# Mutating a nanobody against acyl carrier protein

The nanobody covers a surface of Thermotogae acyl carrier protein formed by the first helix, a loop farther along the chain and a helix near the C terminus. Nonpolar side chains lie there among many acidic ones.

Target sequence: MSTEEILEKVVEIVTEKLGVDAEEVTLDSDLTEDLGADSLDLVDLVMAFEDEFGVKVEDEDVENIATIGDIVDYISKELGVEED

Starting nanobody (VHH): QVQLVESGGGLVQPGGSLRLSCAASGFTFSNYAMTWVRQAPGKGPEWIAVILRKGHILRTDSTKGRFTISRDNAKNTLYLQMTSLKPEDTALYYCAKDFAPGGSFAYRGPGTQVTVSS

Structure prediction before any mutation:
Amino acid sequence: MSTEEILEKVVEIVTEKLGVDAEEVTLDSDLTEDLGADSLDLVDLVMAFEDEFGVKVEDEDVENIATIGDIVDYISKELGVEED
Amino acid sequence: QVQLVESGGGLVQPGGSLRLSCAASGFTFSNYAMTWVRQAPGKGPEWIAVILRKGHILRTDSTKGRFTISRDNAKNTLYLQMTSLKPEDTALYYCAKDFAPGGSFAYRGPGTQVTVSS
Repeated sequence: MSTEEILEKVVEIVTEKLGVDAEEVTLDSDLTEDLGADSLDLVDLVMAFEDEFGVKVEDEDVENIATIGDIVDYISKELGVEED
Repeated sequence: QVQLVESGGGLVQPGGSLRLSCAASGFTFSNYAMTWVRQAPGKGPEWIAVILRKGHILRTDSTKGRFTISRDNAKNTLYLQMTSLKPEDTALYYCAKDFAPGGSFAYRGPGTQVTVSS
């Protein structure tokens, strides 16, 4: 799975679960402040990412994930996707 | 005000290399993802690579292994190292602040032309 594929899937899940348009989603978009996610949405998103990518998101790691870019970085790291 | 200025383009033979630069000002460069995009004649914009604020790189498969994005936060400069250039890489190359996969690039530079021809 490439980093491009990870990004595409993350954007797809976020737009679907939060009901936002893809045009509203950037790598610097904050899930809560920019995209309007509440605490239930965040749980829903974590579960969706775990299911889609086959990863486990630890509770302490959730606190360090605020933006779309943070999600992509986290998932890429968990899947061992190398950049160069 | 956000300012992005690209340089380093030019005419190069197939198989050649170029290094593009993007000088940034008017924002805290180190806090943002930065993107290289290209637009060939008659085509829409095509993102090439993104480097996140923490240094993680996203890139398209079409240029994987040939193009390398990097940043120097001390110099507020974004780079694109291009190698093994092909005629189909001929395009206007520009940098953008942030990345919007489904949207337009609100903060971008005027671009630098890269022409690959024998």

Every structure and effect described here comes from a computational prediction, and none has been confirmed by experiment. Residues are numbered sequentially along each chain, without an antibody numbering scheme. Each mutant is made from, and compared with, the best design so far, called the reference.

## G102S+S104N

Under G102S+S104N, predicted affinity for the target goes up. Both positions lie in CDR3. Gly102 only grazes target Ala22 and Glu23, whereas Ser102 rests against Glu23; position 104 has no lasting contact in either form. Binder Asp98 also gains a hydrogen bond to the backbone of target Leu27, although Val50 and Leu58 in CDR2 lose some packing. Neither mutation can be credited separately, and both enter the reference.

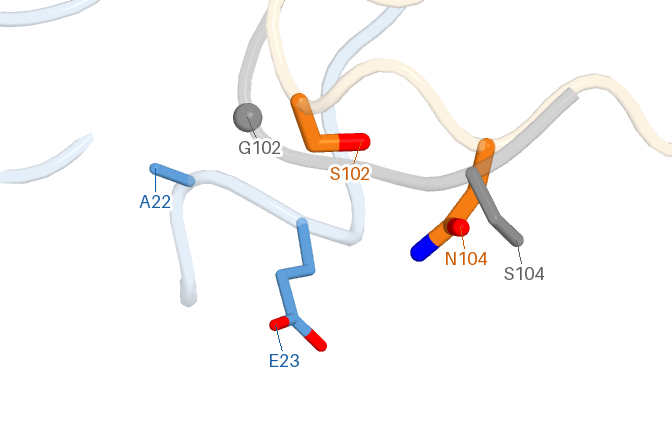
G102S+S104N near target Ala22 and Glu23, with old side chains in gray, new ones in orange and target residues in blue. Each close-up shows one of several predicted models, with close polar atoms joined by dashes; the text goes by what most predictions agree on, which may be fewer bonds.

## A33T

A33T is predicted to improve binding greatly. In CDR1, Ala33 touches target Leu27 and hydrogen-bonds to target Asp28 through its backbone. Threonine keeps these interactions and adds a side-chain hydrogen bond to Asp28, a plausible source of the gain because a hydroxyl pairs well with a carboxylate. Meanwhile, binder Lys54 gains a salt bridge to target Asp70, and binder Tyr32 leaves Asp28. Thr33 is carried forward.

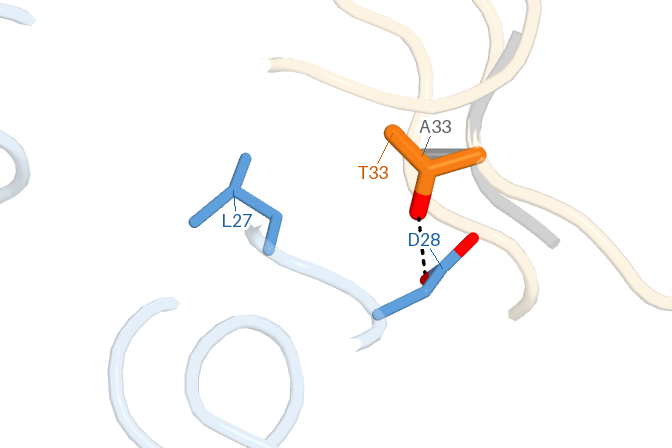
A33T beside target Leu27 and Asp28.

## I57R

For the I57R variant, modelled binding to the target deteriorates. Ile57 in CDR2 only brushes target Thr3, Glu83 and Asp84. Arginine lies against Asp84 but forms no salt bridge, despite their opposite charges. Binder His56 gains a hydrogen bond to target Asp73, while the bridge from binder Lys54 to target Asp70 disappears, which may outweigh the new contacts. The reference keeps Ile57.

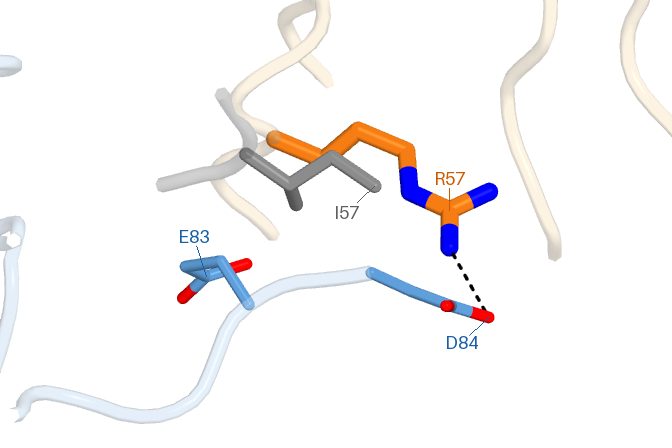
I57R beside target Glu83 and Asp84.

## T33Y

What T33Y does to predicted binding is weaken it severely. Thr33 fits against target Leu27 and hydrogen-bonds to Asp28, but the tyrosine mutant cannot be placed reliably on the target, so its contacts are unknown. Tyrosine also has a hydroxyl, but carries it on a ring that is probably too large for this site. Thr33 stays.

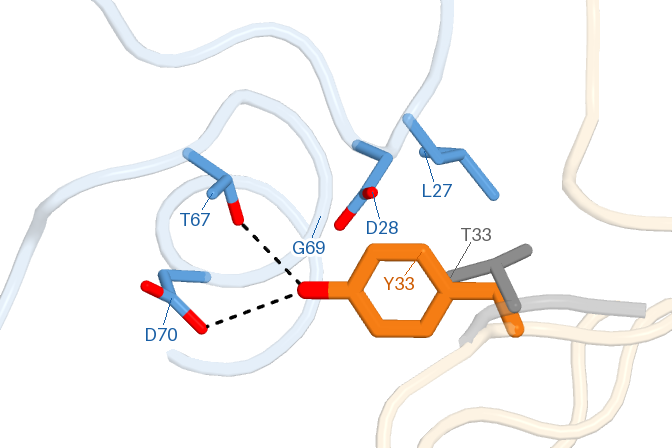
T33Y among target Leu27, Asp28, Thr67, Gly69 and Asp70.

## F29I

For F29I, the computed verdict is a gain. Neither phenylalanine nor isoleucine at this CDR1 position makes a persistent contact with the target, so the contacts do not explain the result. An effect on the shape of the loop is one possibility. Ile29 joins the reference.

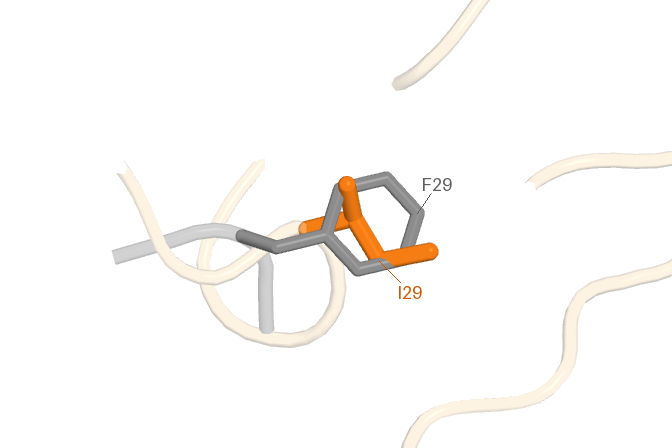
F29I, with no target residue close enough to be drawn.

## T33A

Under T33A, expected affinity goes down. Alanine retains the contact with target Leu27 and the backbone hydrogen bond to Asp28, but lacks the side-chain bond. Binder Tyr32 returns to Asp28, while binder Lys54 loses its links to target Asn64 and Asp70. This reversal supports the inference that the threonine hydroxyl helps, perhaps partly by positioning CDR2. Thr33 is retained.

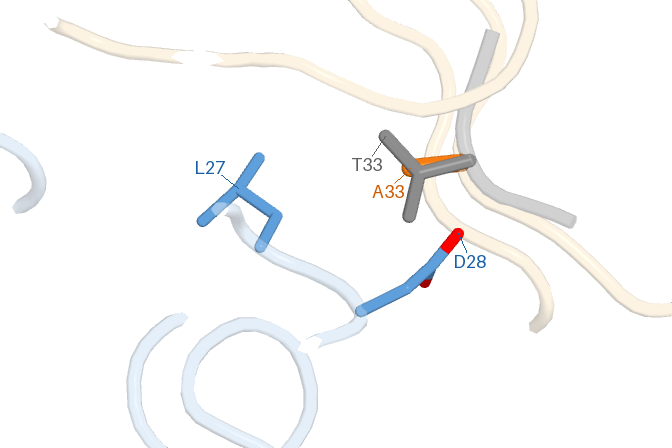
T33A beside target Leu27 and Asp28.

## R53Y

R53Y is expected to impair binding. Arg53 in CDR2 forms a salt bridge with target Asp70. Tyrosine touches and hydrogen-bonds to the same residue, but a neutral partner seems a poorer match for this acidic patch. Binder residues 57 to 59 also lose contacts with target Glu83, Leu7 and Thr3. The reference keeps Arg53.

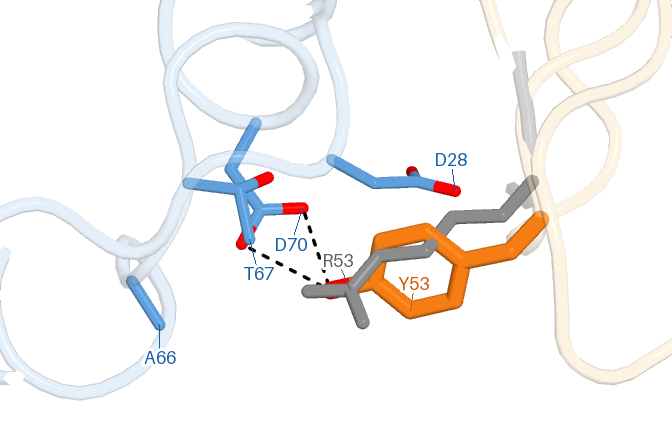
R53Y among target Asp28, Ala66, Thr67 and Asp70.

## P101A

For the P101A variant, predicted binding persists essentially unchanged. Both residues at this CDR3 position lie against target Val11 and Val25. Alanine, which has the amide hydrogen that proline lacks, adds a backbone-to-backbone hydrogen bond with Val25. Binder Arg53 gains a salt bridge to target Asp28, while binder Leu58 loses target Leu7. The gains may simply offset the lost packing and rigidity. Pro101 stays.

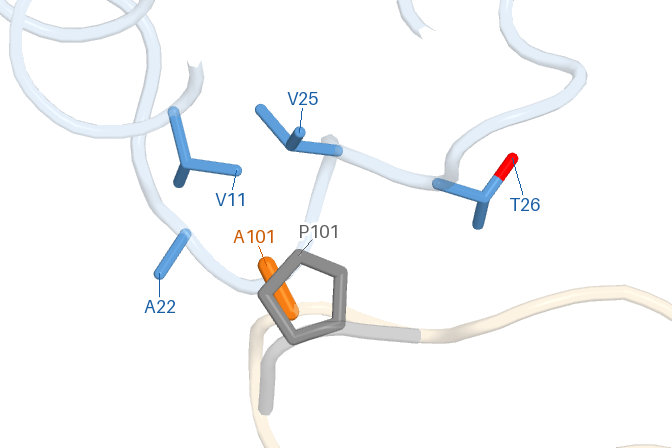
P101A among target Val11, Ala22, Val25 and Thr26.

## L58G+F99P

What L58G+F99P does to modelled binding is weaken it sharply. In the reference, Leu58 of CDR2 contacts target Thr3, Leu7 and Val72. Phe99 of CDR3 contacts target Leu7 and Leu27 and shares a backbone hydrogen bond with the latter.

The mutant has no dependable bound structure. Glycine removes a nonpolar side chain, and proline removes both an aromatic ring and a backbone donor, so either mutation could be responsible. Neither is kept.

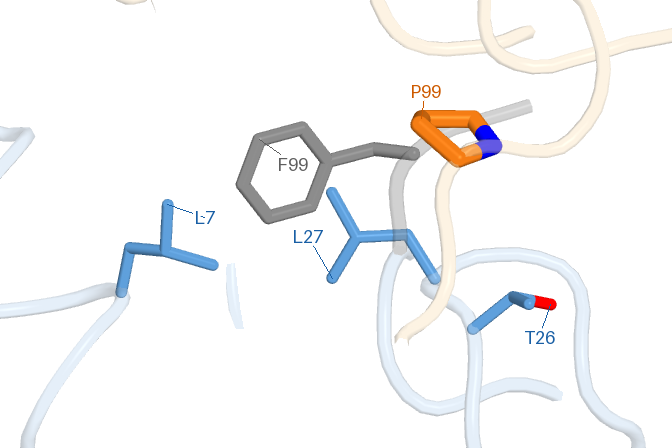
F99P from the double mutant, laid onto the reference pose, beside target Leu7, Thr26 and Leu27.

## L58D

For L58D, the predicted verdict is a large loss. Aspartate still touches target Thr3 but gives up Leu7 and Val72, and it brings a negative charge close to target Glu83. Binder Trp47, Leu52 and Ile57 lose contacts too. Lost nonpolar packing and charge repulsion probably act together, and a change at position 58 alone is enough to do serious harm. Leu58 remains.

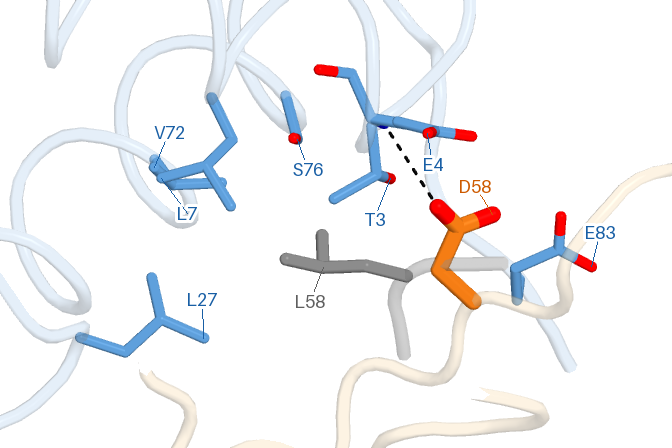
L58D among target residues including Thr3, Leu7, Val72 and Glu83.

## T33Y+L58R

Under T33Y+L58R, computed affinity falls steeply. The pair replaces the threonine that bonds to target Asp28 and the leucine that meets target Thr3, Leu7 and Val72, and no trustworthy arrangement of the complex emerges. Because T33Y is already very damaging by itself, this mutant says little about arginine at position 58. The reference is unchanged.

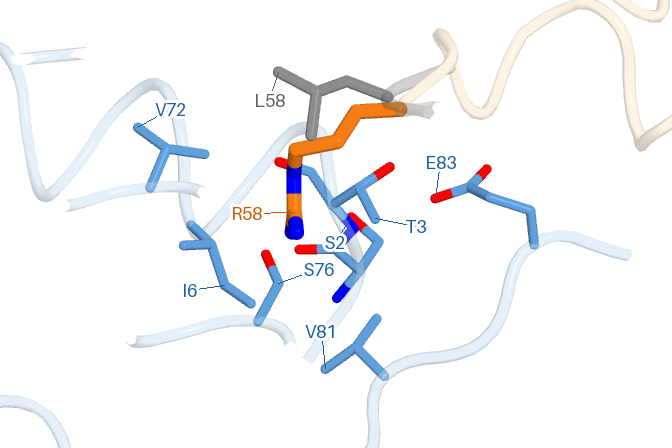
L58R from the double mutant, laid onto the reference pose, near target Thr3, Ile6, Val72 and Glu83.

## K54V

K54V is predicted to impair binding. Lys54 in CDR2 hydrogen-bonds to the backbone of target Asn64 and forms a salt bridge with Asp70. Valine makes neither interaction and only skims target Asp73. The position appears to need the reach and positive charge of lysine, which is retained.

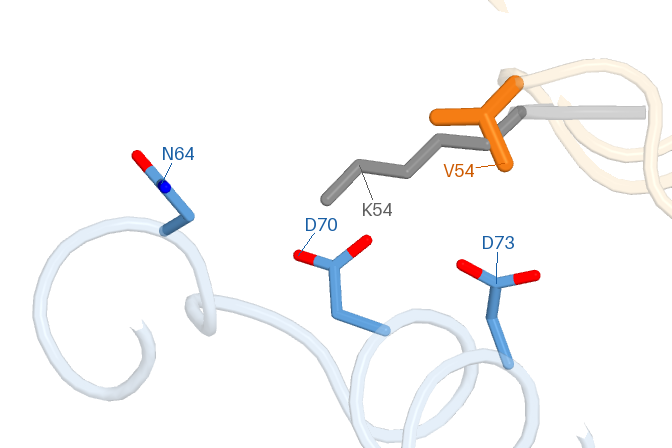
K54V near target Asn64, Asp70 and Asp73.

## H56L

For the H56L variant, binding is expected to deteriorate. His56 in CDR2 rests on target Ser76, whereas leucine reaches Val72 and Asp73 as well. However, binder Leu58 loses Val72, binder Trp47 loses target Leu7, and the backbone of binder Arg59 loses its hydrogen bond to target Thr3. Broader contact at one position may thus come at the expense of the surrounding fit. His56 stays.

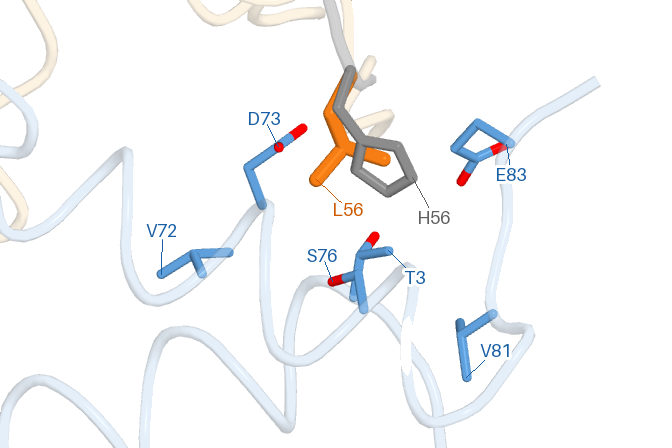
H56L among target residues including Val72, Asp73 and Ser76.

## L52I

What L52I does to computed binding is weaken it. Leu52 in CDR2 lies across target Gly69, Val72 and Asp73; isoleucine trades Asp73 for Leu27. Binder Lys54 gains packing against target Asp70, but binder Trp47 and Leu58 both lose target Leu7, and Leu58 also loses Val72. Since the two residues are isomers, the cost probably arises from shape, with isoleucine branching closer to the backbone. Leu52 is kept.

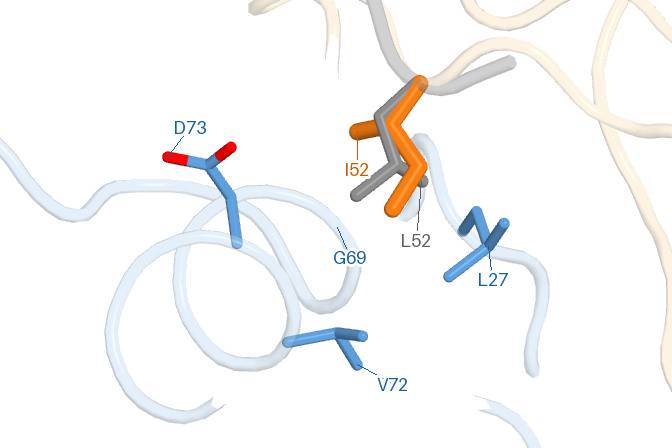
L52I among target Leu27, Gly69, Val72 and Asp73.

## H56Q

For H56Q, the modelled verdict is a loss. Glutamine contacts target Asp73 in place of Ser76. Binder Arg53 switches its salt bridge from target Asp70 to Asp28, and binder Lys54 also loses its bridge to Asp70. Binder Val50 gains target Leu27, while binder Trp47 loses target Leu7. With both a polar and a nonpolar replacement faring worse, the histidine ring may matter for how it seats its neighbours. It remains in the reference.

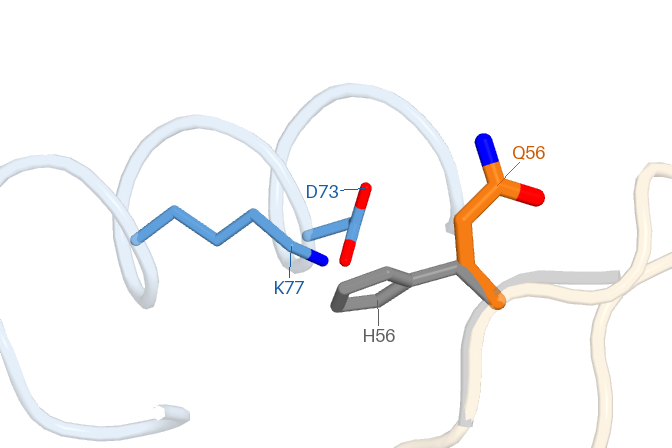
H56Q near target Asp73 and Lys77, with the reference binder laid onto the mutant's pose.

## D98G

Under D98G, predicted affinity drops sharply. Asp98 in CDR3 hydrogen-bonds to target Thr26 and to the backbone of Leu27 and Asp28. Glycine has no side chain to do this, and the mutant's placement on the target is uncertain. The hydrogen bonds apparently outweigh any repulsion between Asp98 and the nearby Asp28. Asp98 is retained.

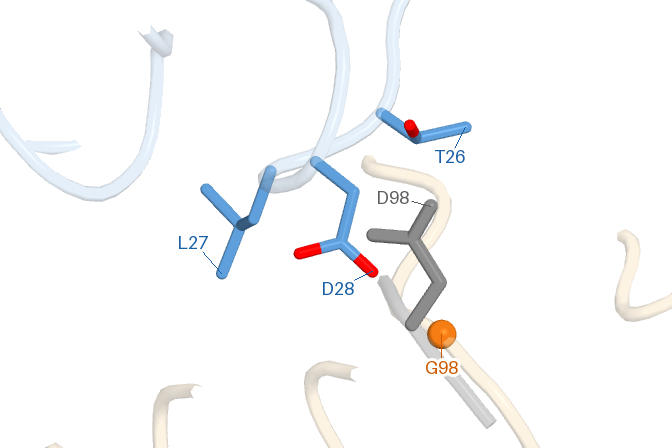
D98G beside target Thr26, Leu27 and Asp28.

## D98N+N104R

D98N+N104R is expected to impair binding severely. Asn98 keeps the hydrogen bond to target Thr26 and still touches Asp28, but loses the bonds to the backbone of Leu27 and Asp28. Position 104 has no stable contact before or after. Among other shifts, binder Arg53 moves from target Asp70 to Asp28. A carboxylate accepts hydrogen bonds more strongly than an amide, which makes D98N a plausible cause, but its effect cannot be separated from that of N104R. Neither is carried forward.

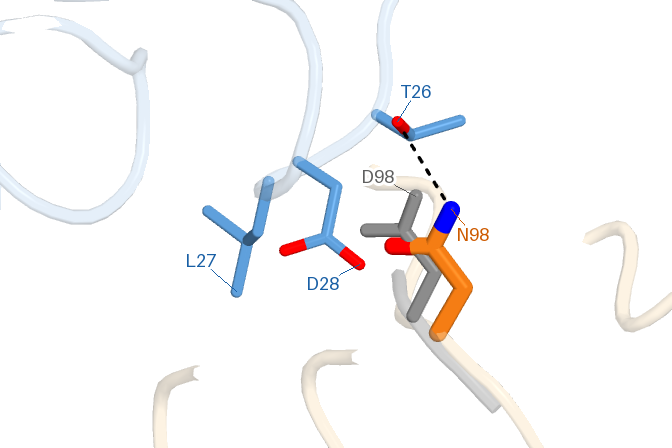
D98N from the double mutant beside target Thr26, Leu27 and Asp28.

## F29I+A33T+G102S+S104N

The best design combines these four mutations. It is predicted to bind far better than the starting nanobody, and its interface is modelled with confidence.

Final sequence: QVQLVESGGGLVQPGGSLRLSCAASGFTISNYTMTWVRQAPGKGPEWIAVILRKGHILRTDSTKGRFTISRDNAKNTLYLQMTSLKPEDTALYYCAKDFAPSGNFAYRGPGTQVTVSS

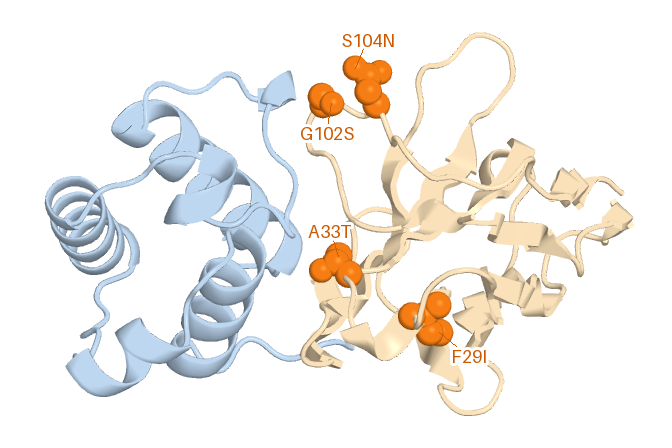
The whole final complex, with the target in pale blue, the binder in pale orange and the side chains that differ from the start as orange spheres.

## What this target wants from a binder

At the target loop from Thr26 to Asp28, the predictions favor short hydrogen-bonding side chains: threonine at binder position 33 and aspartate at 98. Over target Leu7, Leu27 and Val72, they favor well-fitted nonpolar ones, especially binder Leu52 and Leu58. Binder Trp47 and Phe99 also cover this patch, although neither is tested alone. Target Asp70 is best met by the positive charges of binder Arg53 and Lys54, and histidine is preferred at nearby position 56.

The predictions also favor Ile29 and the pairing of Ser102 with Asn104 in the binder, for less clear reasons, and accept either proline or alanine at 101. They disfavor a bulky ring at 33, a negative charge at 58, branching near the backbone at 52, neutral replacements at 53 or 54, and removal of the side chain at 98. Even on this acidic target, added positive charge is no sure gain, as arginine at 57 shows.